# Fitting a minibinder to calpastatin

How does a small protein hold on to a surface where charged side chains, exposed backbone and nonpolar patches lie side by side? This site on calpastatin poses that problem: a binder needs to cover the oily groups while offering new partners to the polar groups it takes out of water.

Target sequence: MTDDPWNLHRFVEAQEPVIDDVKAELRAGRKRTHWLWYVFPQMEGLGRSQMAQRYAISSQEEAAAYLAHPTLGPRLRECTAIVNAVEGRSANEIFGSPDDLKFRSSMTLFDAVADDSTPFGTALERYYDGEPDPKTLERLGES

Starting binder, 64 residues: QLKEYLLPALFEFEDYYFIVKGKTSEDILKNGVDKKAFEEFKKKNPYFSNISYDDFVKFVKSQQ

All structures and binding outcomes here come from calculation, not from experiment.

The binder's first helix lies across target Trp37, the stretch from Leu46 to Met51, and the region from Ser97 to Lys102. Its third helix and the following loop reach target Ser97 and His34. Each trial mutates the template, meaning the best binder so far, and is compared with it.

## The first helix and its flanks

### Trial 1

Problem: What follows from Phe18Trp/Ile19Val/Tyr47Asn, in the first helix and the loop?

Solution: The variant comes out behind in the prediction. In the template, Phe18 lies against target Leu46, Gly47 and Arg48, Ile19 against target Pro98, Leu101 and Lys102, and Tyr47 against target Arg32 and His34. The variant cannot be placed reliably, and no single mutation can be blamed.

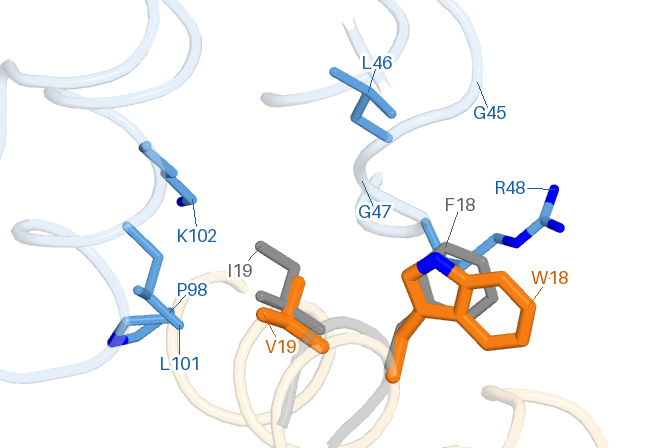
Phe18Trp/Ile19Val near target Leu46, Arg48 and Pro98, with old side chains gray, new ones orange and target residues blue. Throughout, dashed lines are the polar contacts of just the one model drawn; the text follows the consensus of the predictions, so the two can differ.

### Trial 2

Problem: How does Phe11Gln fare in the first helix?

Solution: It is inferior by the score and is dropped. Phenylalanine covers target Trp37, Ser49, Gln50 and Met51, and glutamine keeps all but Gln50. In this model it makes no hydrogen bond, so it probably gives up aromatic surface without compensation.

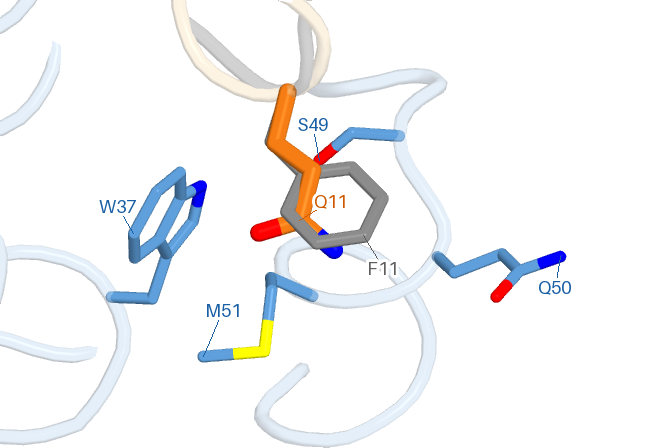
Phe11Gln beside target Trp37, Ser49, Gln50 and Met51.

### Trial 3

Problem: What does Pro8Val/Ser25Gly/Lys44Glu, one mutation per helix, do?

Solution: The prediction is about level, and the template stays. Each position keeps its partner: 8 meets target His34, 25 grazes target Arg48, and 44 rests on target Ser97 despite its reversed charge. Elsewhere, binder Glu12 trades a salt bridge with target Lys31 for a hydrogen bond to target His34.

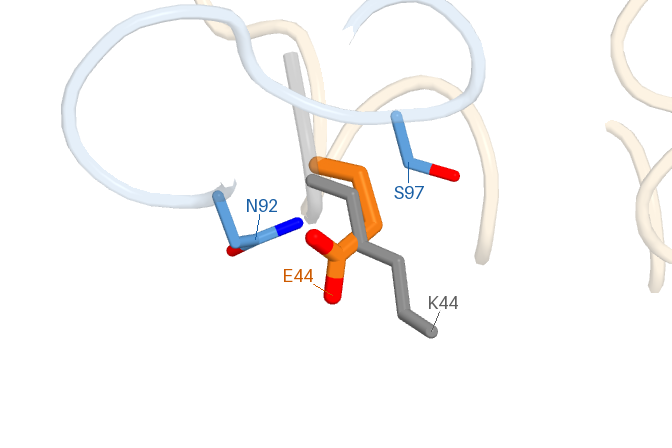
Lys44Glu near target Asn92 and Ser97.

### Trial 4

Problem: What about Pro8Tyr/Lys44Gln, in the first and third helices?

Solution: The pair comes out ahead in the prediction and becomes the template. Where lysine simply rests on target Ser97, Gln44 also hydrogen-bonds to that residue's backbone and to target Asn92. Tyr8 replaces proline's contact on target His34 with light touches on His34, Trp37 and Met51. The amide's bonds may help, as may removing a helical proline, but neither mutation is tested alone.

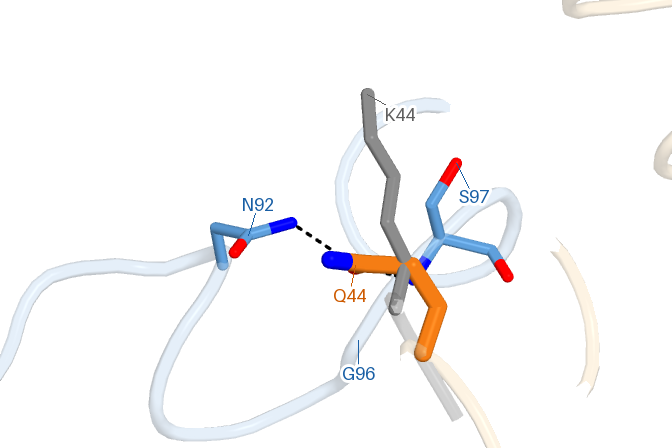
Lys44Gln with target Asn92, Gly96 and Ser97.

## Around target His34 and Trp37

### Trial 5

Problem: How does the loop respond to Tyr47Lys?

Solution: The modelled interaction gets much weaker, so Tyr47 stays. Both side chains reach target His34, but lysine brings a positive charge close to target Lys31. Repulsion and the loss of an aromatic face are plausible causes.

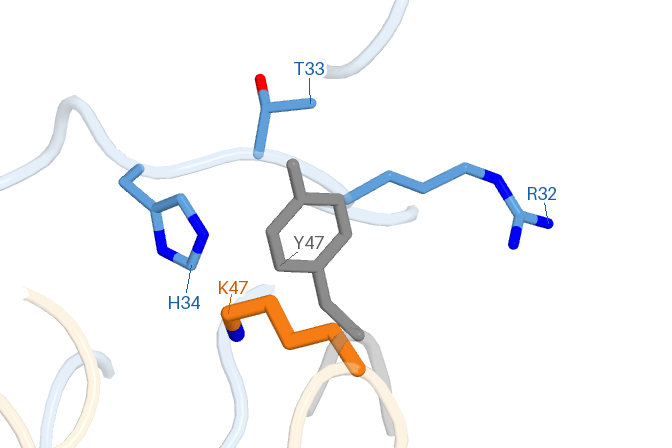
Tyr47Lys beside target Arg32, Thr33 and His34.

### Trial 6

Problem: What does Phe11Gln do now that the template carries Tyr8 and Gln44?

Solution: It is favored by the calculation and is carried forward. Gln11 retains phenylalanine's packing against target Trp37, Ser49 and Met51, and this time hydrogen-bonds to the backbone of target Gln50 and Met51. The contrast with trial 2 suggests that an amide pays here only when the surrounding design lets it find polar partners.

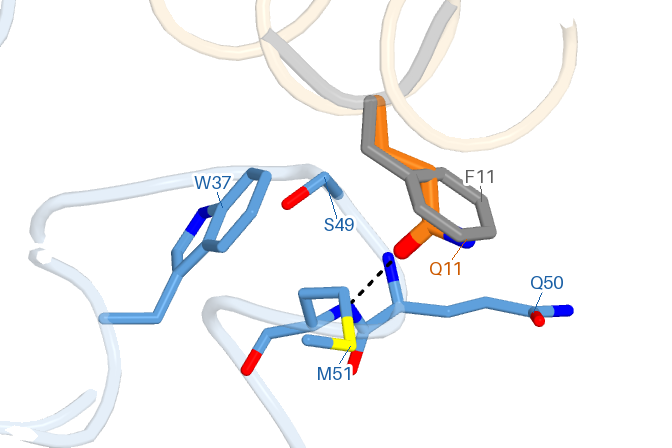
Phe11Gln among target Trp37, Ser49, Gln50 and Met51.

### Trial 7

Problem: What happens when Glu12Met removes a charge from the first helix?

Solution: The score hardly moves, and the template is unchanged. Glu12 touches target His34, Trp37 and Pro98 and forms a salt bridge with target Lys102, but also sits near negatively charged target Asp99. Methionine keeps only the Trp37 contact. The lost attraction and the relieved repulsion may roughly cancel.

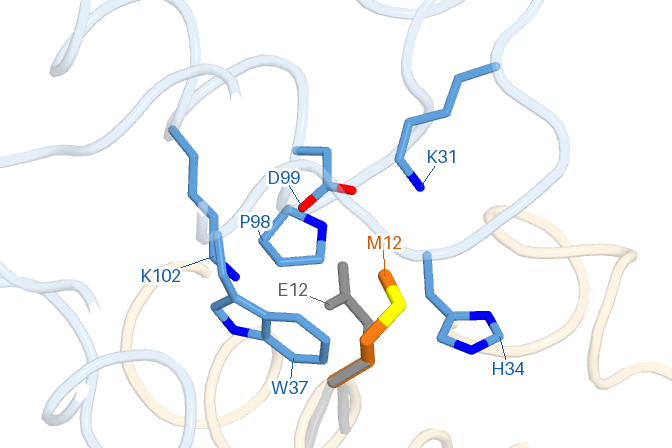
Glu12Met near target Trp37, Asp99 and Lys102.

### Trial 8

Problem: How does Tyr8Ile, swapping a ring for a branched chain, compare?

Solution: It is strongly disfavored by the calculation. In this template Tyr8 lies against target His34 and Trp37, whereas Ile8 reaches only His34. Binder Gln44 also loses its bond to the target Ser97 backbone, and binder Val20 and Asn45 lose packing, so the cost may be spread across the interface.

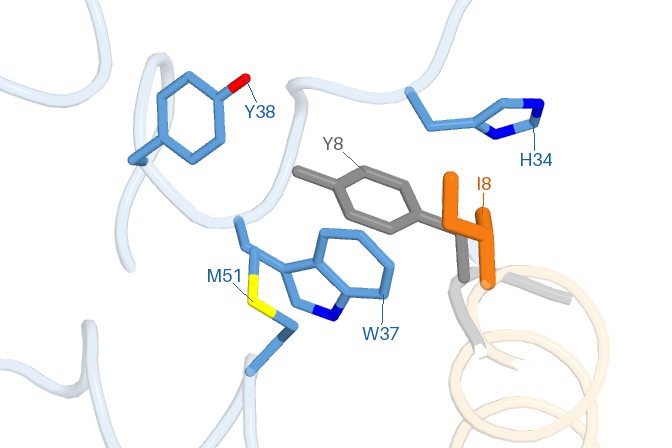
Tyr8Ile beside target His34, Trp37, Tyr38 and Met51.

### Trial 9

Problem: And Tyr8Ile/Glu14Leu/Leu29Lys, across the first two helices?

Solution: This combination is inferior to the template by the score. Ile8 again misses target Trp37, perhaps accounting for part of the loss. Leu14 only brushes target Ser49, where glutamate makes fuller contact, and binder position 29 has no lasting target partner in either form.

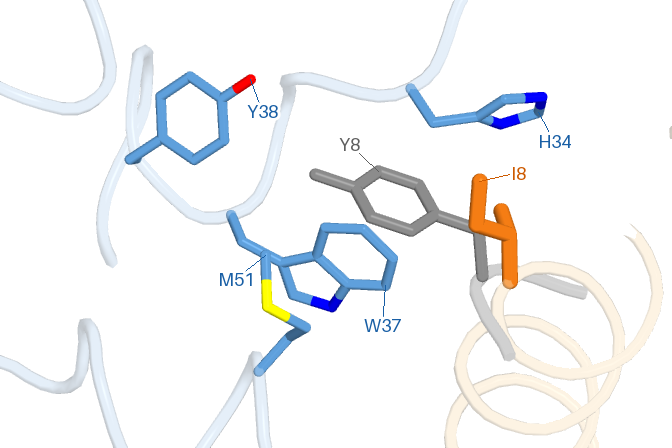
Tyr8Ile with target His34, Trp37, Tyr38 and Met51.

## Along the first helix, between the target loops

### Trial 10

Problem: What is the effect of Gln11Leu/Val20Tyr?

Solution: The design falls far behind in the prediction. Leu11 preserves glutamine's packing, but its side chain cannot hydrogen-bond to the backbone of target Gln50 and Met51. Tyr20 spreads beyond valine's partner, target Pro98, onto Ser97 and Leu101, while binder Ile19 loses target Leu101 and binder Gln44 loses target Asn92. Missing bonds, crowding or both could be responsible.

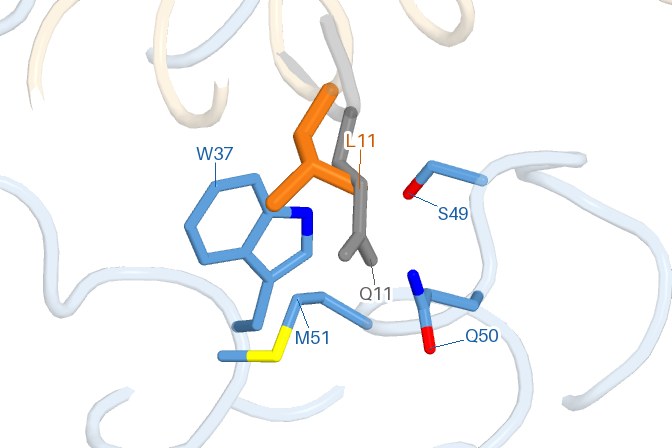
Gln11Leu near target Trp37, Ser49, Gln50 and Met51.

### Trial 11

Problem: How does Asp15Leu/Tyr16Trp/Phe48Arg, altering the helix and the loop, fare?

Solution: The calculation heavily disfavors it and finds no dependable arrangement. In the template, Asp15 hydrogen-bonds to target Trp37, Ser49 and the backbone of Arg48 and Ser49, and pairs with the charge of target Lys102. Leucine can do none of this. However, Tyr16, on target Ser97 and Pro98, and Phe48, on target His34, change too, so the cause is not isolated.

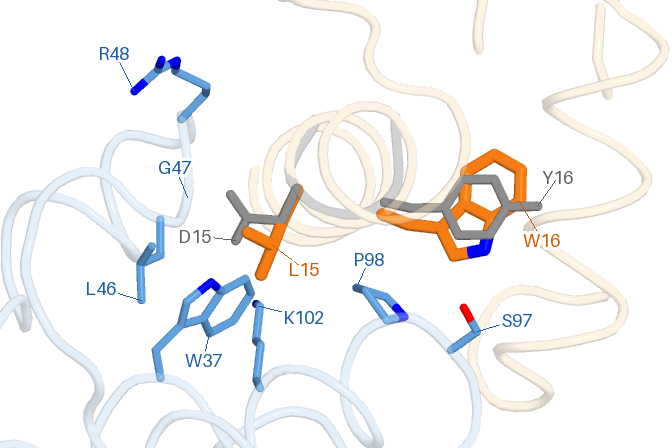
Asp15Leu/Tyr16Trp overlaid on the template's pose, near target Trp37, Arg48, Pro98 and Lys102.

### Trial 12

Problem: What comes of enlarging two helix residues with Tyr8Trp/Val20Phe?

Solution: The modelled interaction becomes far weaker. Trp8 keeps target His34 and Trp37 and adds Thr33. Position 20 switches from target Pro98 to Leu101, which binder Ile19 loses, and binder Tyr16 leaves target Ser97. As in trial 10, a ring at position 20 may displace its neighbors, though the second mutation clouds that reading.

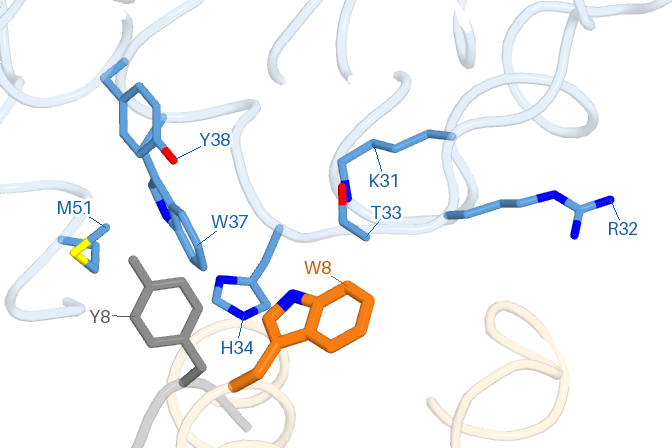
Tyr8Trp beside target Thr33, His34 and Trp37.

### Trial 13

Problem: What does the added hydroxyl of Phe18Tyr change?

Solution: The prediction is essentially tied, so Phe18 remains. Both rings lie along target Leu46, Gly47 and Arg48, and tyrosine adds a hydrogen bond to that arginine. Such a bond may merely replace one with water.

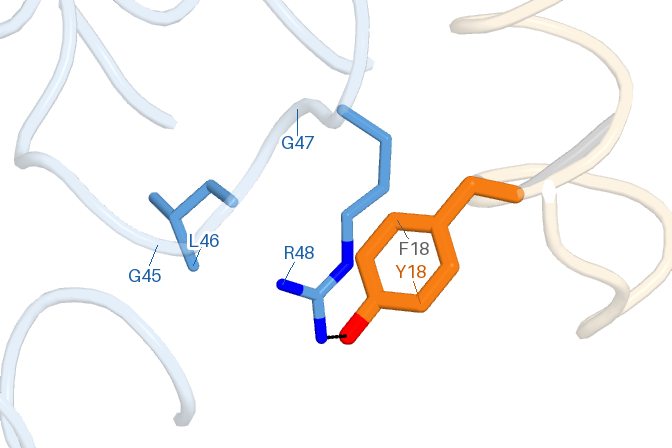
Phe18Tyr along target Gly45, Leu46, Gly47 and Arg48.

## The binder's loop and the neighboring helix face

### Trial 14

Problem: Where does Glu12Met/Phe18Gln/Asn45Tyr, in the first helix and the loop, land?

Solution: It lands far behind in the prediction, with no trustworthy placement. Glu12Met alone is about neutral, which directs suspicion toward the other mutations or the combination. They remove the Phe18 ring from target Leu46 through Arg48 and replace Asn45, which hydrogen-bonds to the target Ser97 backbone.

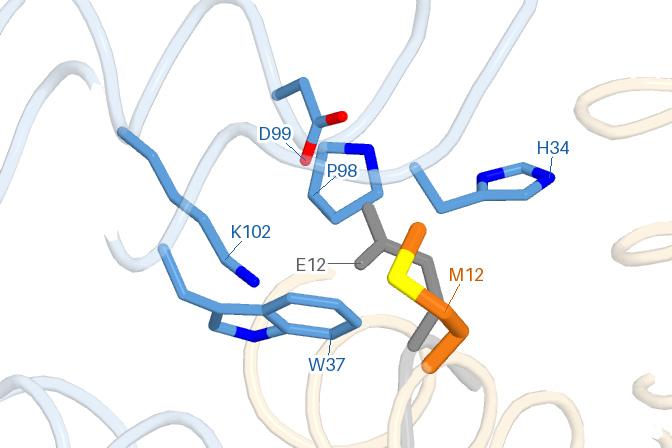
Glu12Met among target His34, Trp37, Pro98, Asp99 and Lys102.

### Trial 15

Problem: What does the loop mutation Phe48Arg do alone?

Solution: It is far inferior by the score. The binder's new arginine gives up phenylalanine's contact with target His34, gaining a salt bridge to target Asp99 and a hydrogen bond to the target Phe95 backbone. It also approaches positive target Lys31, while binder Glu12 loses target Lys102 and binder Gln44 loses target Asn92. These costs apparently outweigh the new bonds.

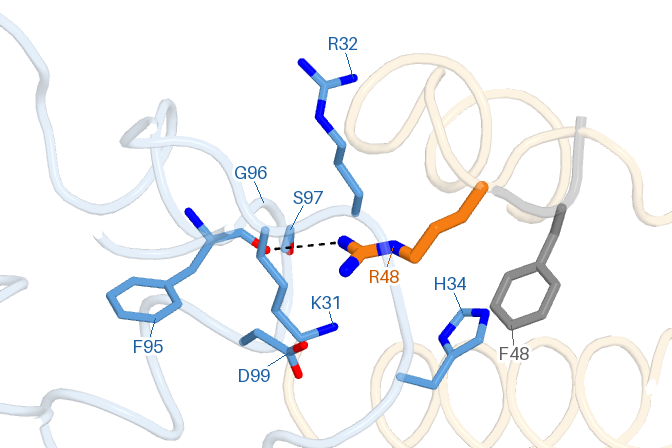
Phe48Arg near target Lys31, His34, Phe95 and Asp99.

## The contact face of the first helix

### Trial 16

Problem: How does Gln11Asp/Phe18Tyr compare?

Solution: It is disfavored by the calculation. The shorter Asp11 retains the backbone bond to target Met51 but loses the one to Gln50, while Tyr18 again bonds to target Arg48. Because Phe18Tyr alone changes little, aspartate is the likelier cause.

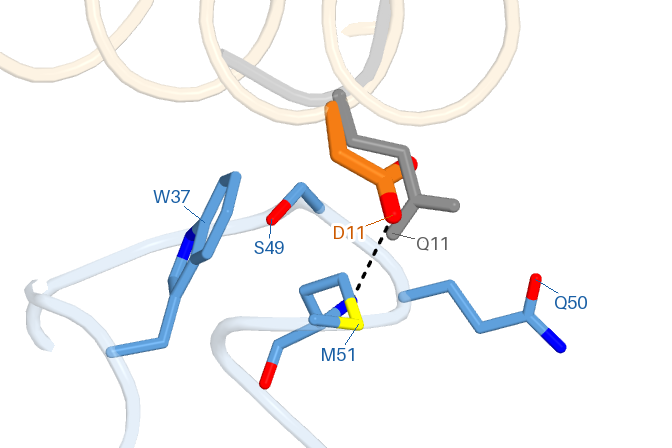
Gln11Asp beside target Trp37, Ser49, Gln50 and Met51.

### Trial 17

Problem: What follows from Tyr16Asp?

Solution: The modelled interaction weakens sharply, and the binder's position becomes uncertain. Tyr16 covers target Ser97 and Pro98, and aromatic rings generally sit well against proline. A small, charged side chain probably cannot replace that surface.

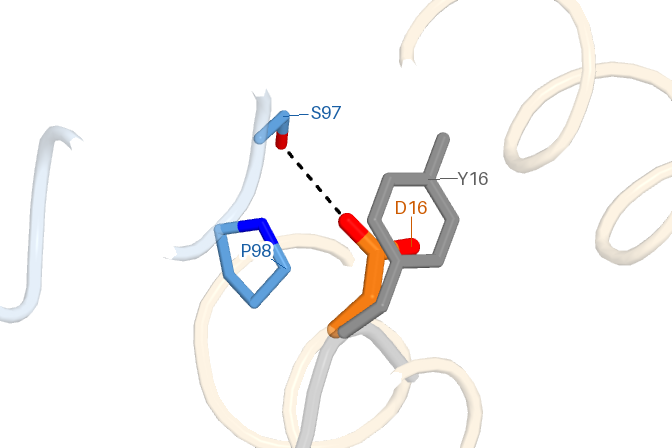
Tyr16Asp with target Ser97 and Pro98.

### Trial 18

Problem: What happens with Tyr8Ile/Glu12Met/Glu14Leu?

Solution: It is superior by the score and becomes the template. Unlike in trials 8 and 9, Ile8 retains both of tyrosine's partners, target His34 and Trp37. Met12 also meets target Trp37, without glutamate's charge near target Asp99, and Leu14 just skims target Ser49. Methionine may let isoleucine settle against the tryptophan, but the gain belongs to the combination: alone, Tyr8Ile is strongly disfavored and Glu12Met is about neutral.

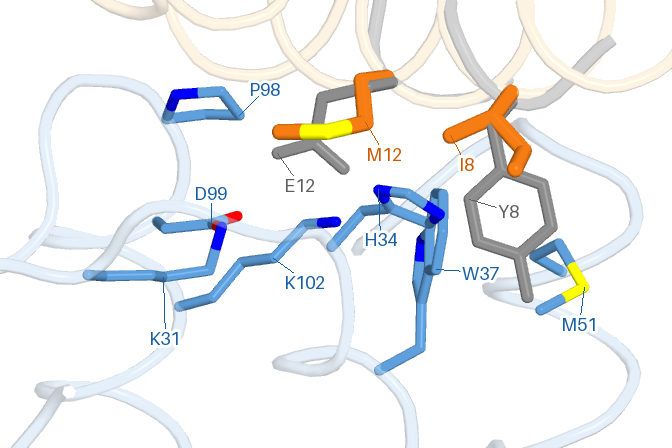
Tyr8Ile/Glu12Met around target His34, Trp37, Asp99 and Lys102.

### Trial 19

Problem: How does Asp15Met/Ile19Leu fare?

Solution: It comes out far behind in the prediction and cannot be positioned with confidence, so the template stands. Methionine cannot reproduce aspartate's hydrogen bonds or its salt bridge with target Lys102, a likely cause. Leucine may also fit target Pro98 and Leu101 differently from isoleucine.

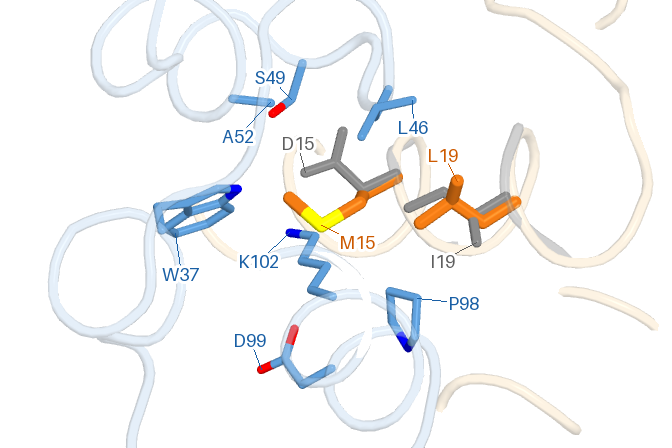
Asp15Met/Ile19Leu overlaid on the template's pose, near target Trp37, Ser49, Pro98 and Lys102.

## The whole interface

The best design comes from trial 18 and carries Pro8Ile/Phe11Gln/Glu12Met/Glu14Leu/Lys44Gln relative to the start. It is far ahead of the start in the prediction, with a confidently modelled interface.

Its sequence: QLKEYLLIALQMFLDYYFIVKGKTSEDILKNGVDKKAFEEFKKQNPYFSNISYDDFVKFVKSQQ

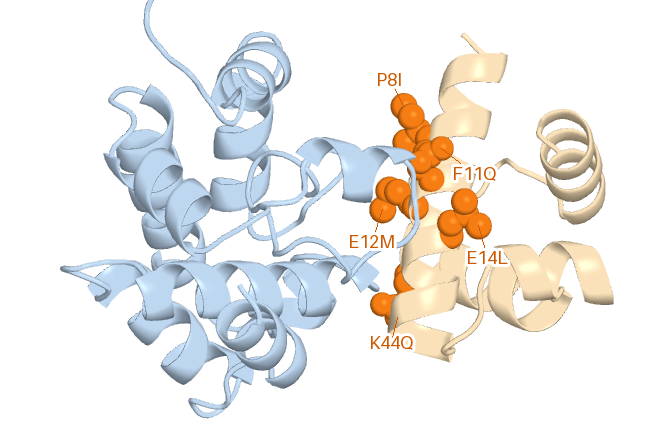
The final complex, with the target pale blue, the binder pale orange and side chains that differ from the start as orange spheres.

The predictions favor a polar center surrounded by close packing. Binder Asp15 ties together target Trp37, Arg48, Ser49 and Lys102. Around it, the favored designs keep aromatic Tyr16 over target Pro98, phenylalanine or tyrosine at 18 along target Leu46 and Arg48, and compact aliphatic Ile19 and Val20 by target Pro98.

Amides are favored where they reach target backbone: Gln11 at target Gln50 and Met51, and Gln44 and Asn45 at target Ser97. Near target Trp37, nonpolar Ile8 and Met12 are favored as a set with Leu14.

The calculations argue against positive charges replacing the binder's loop aromatics at 47 and 48, near target Lys31, and against aspartate at 16. Less directly, since these changes come with other mutations, they disfavor nonpolar residues at 15, large rings at 20, and leucine or aspartate at 11.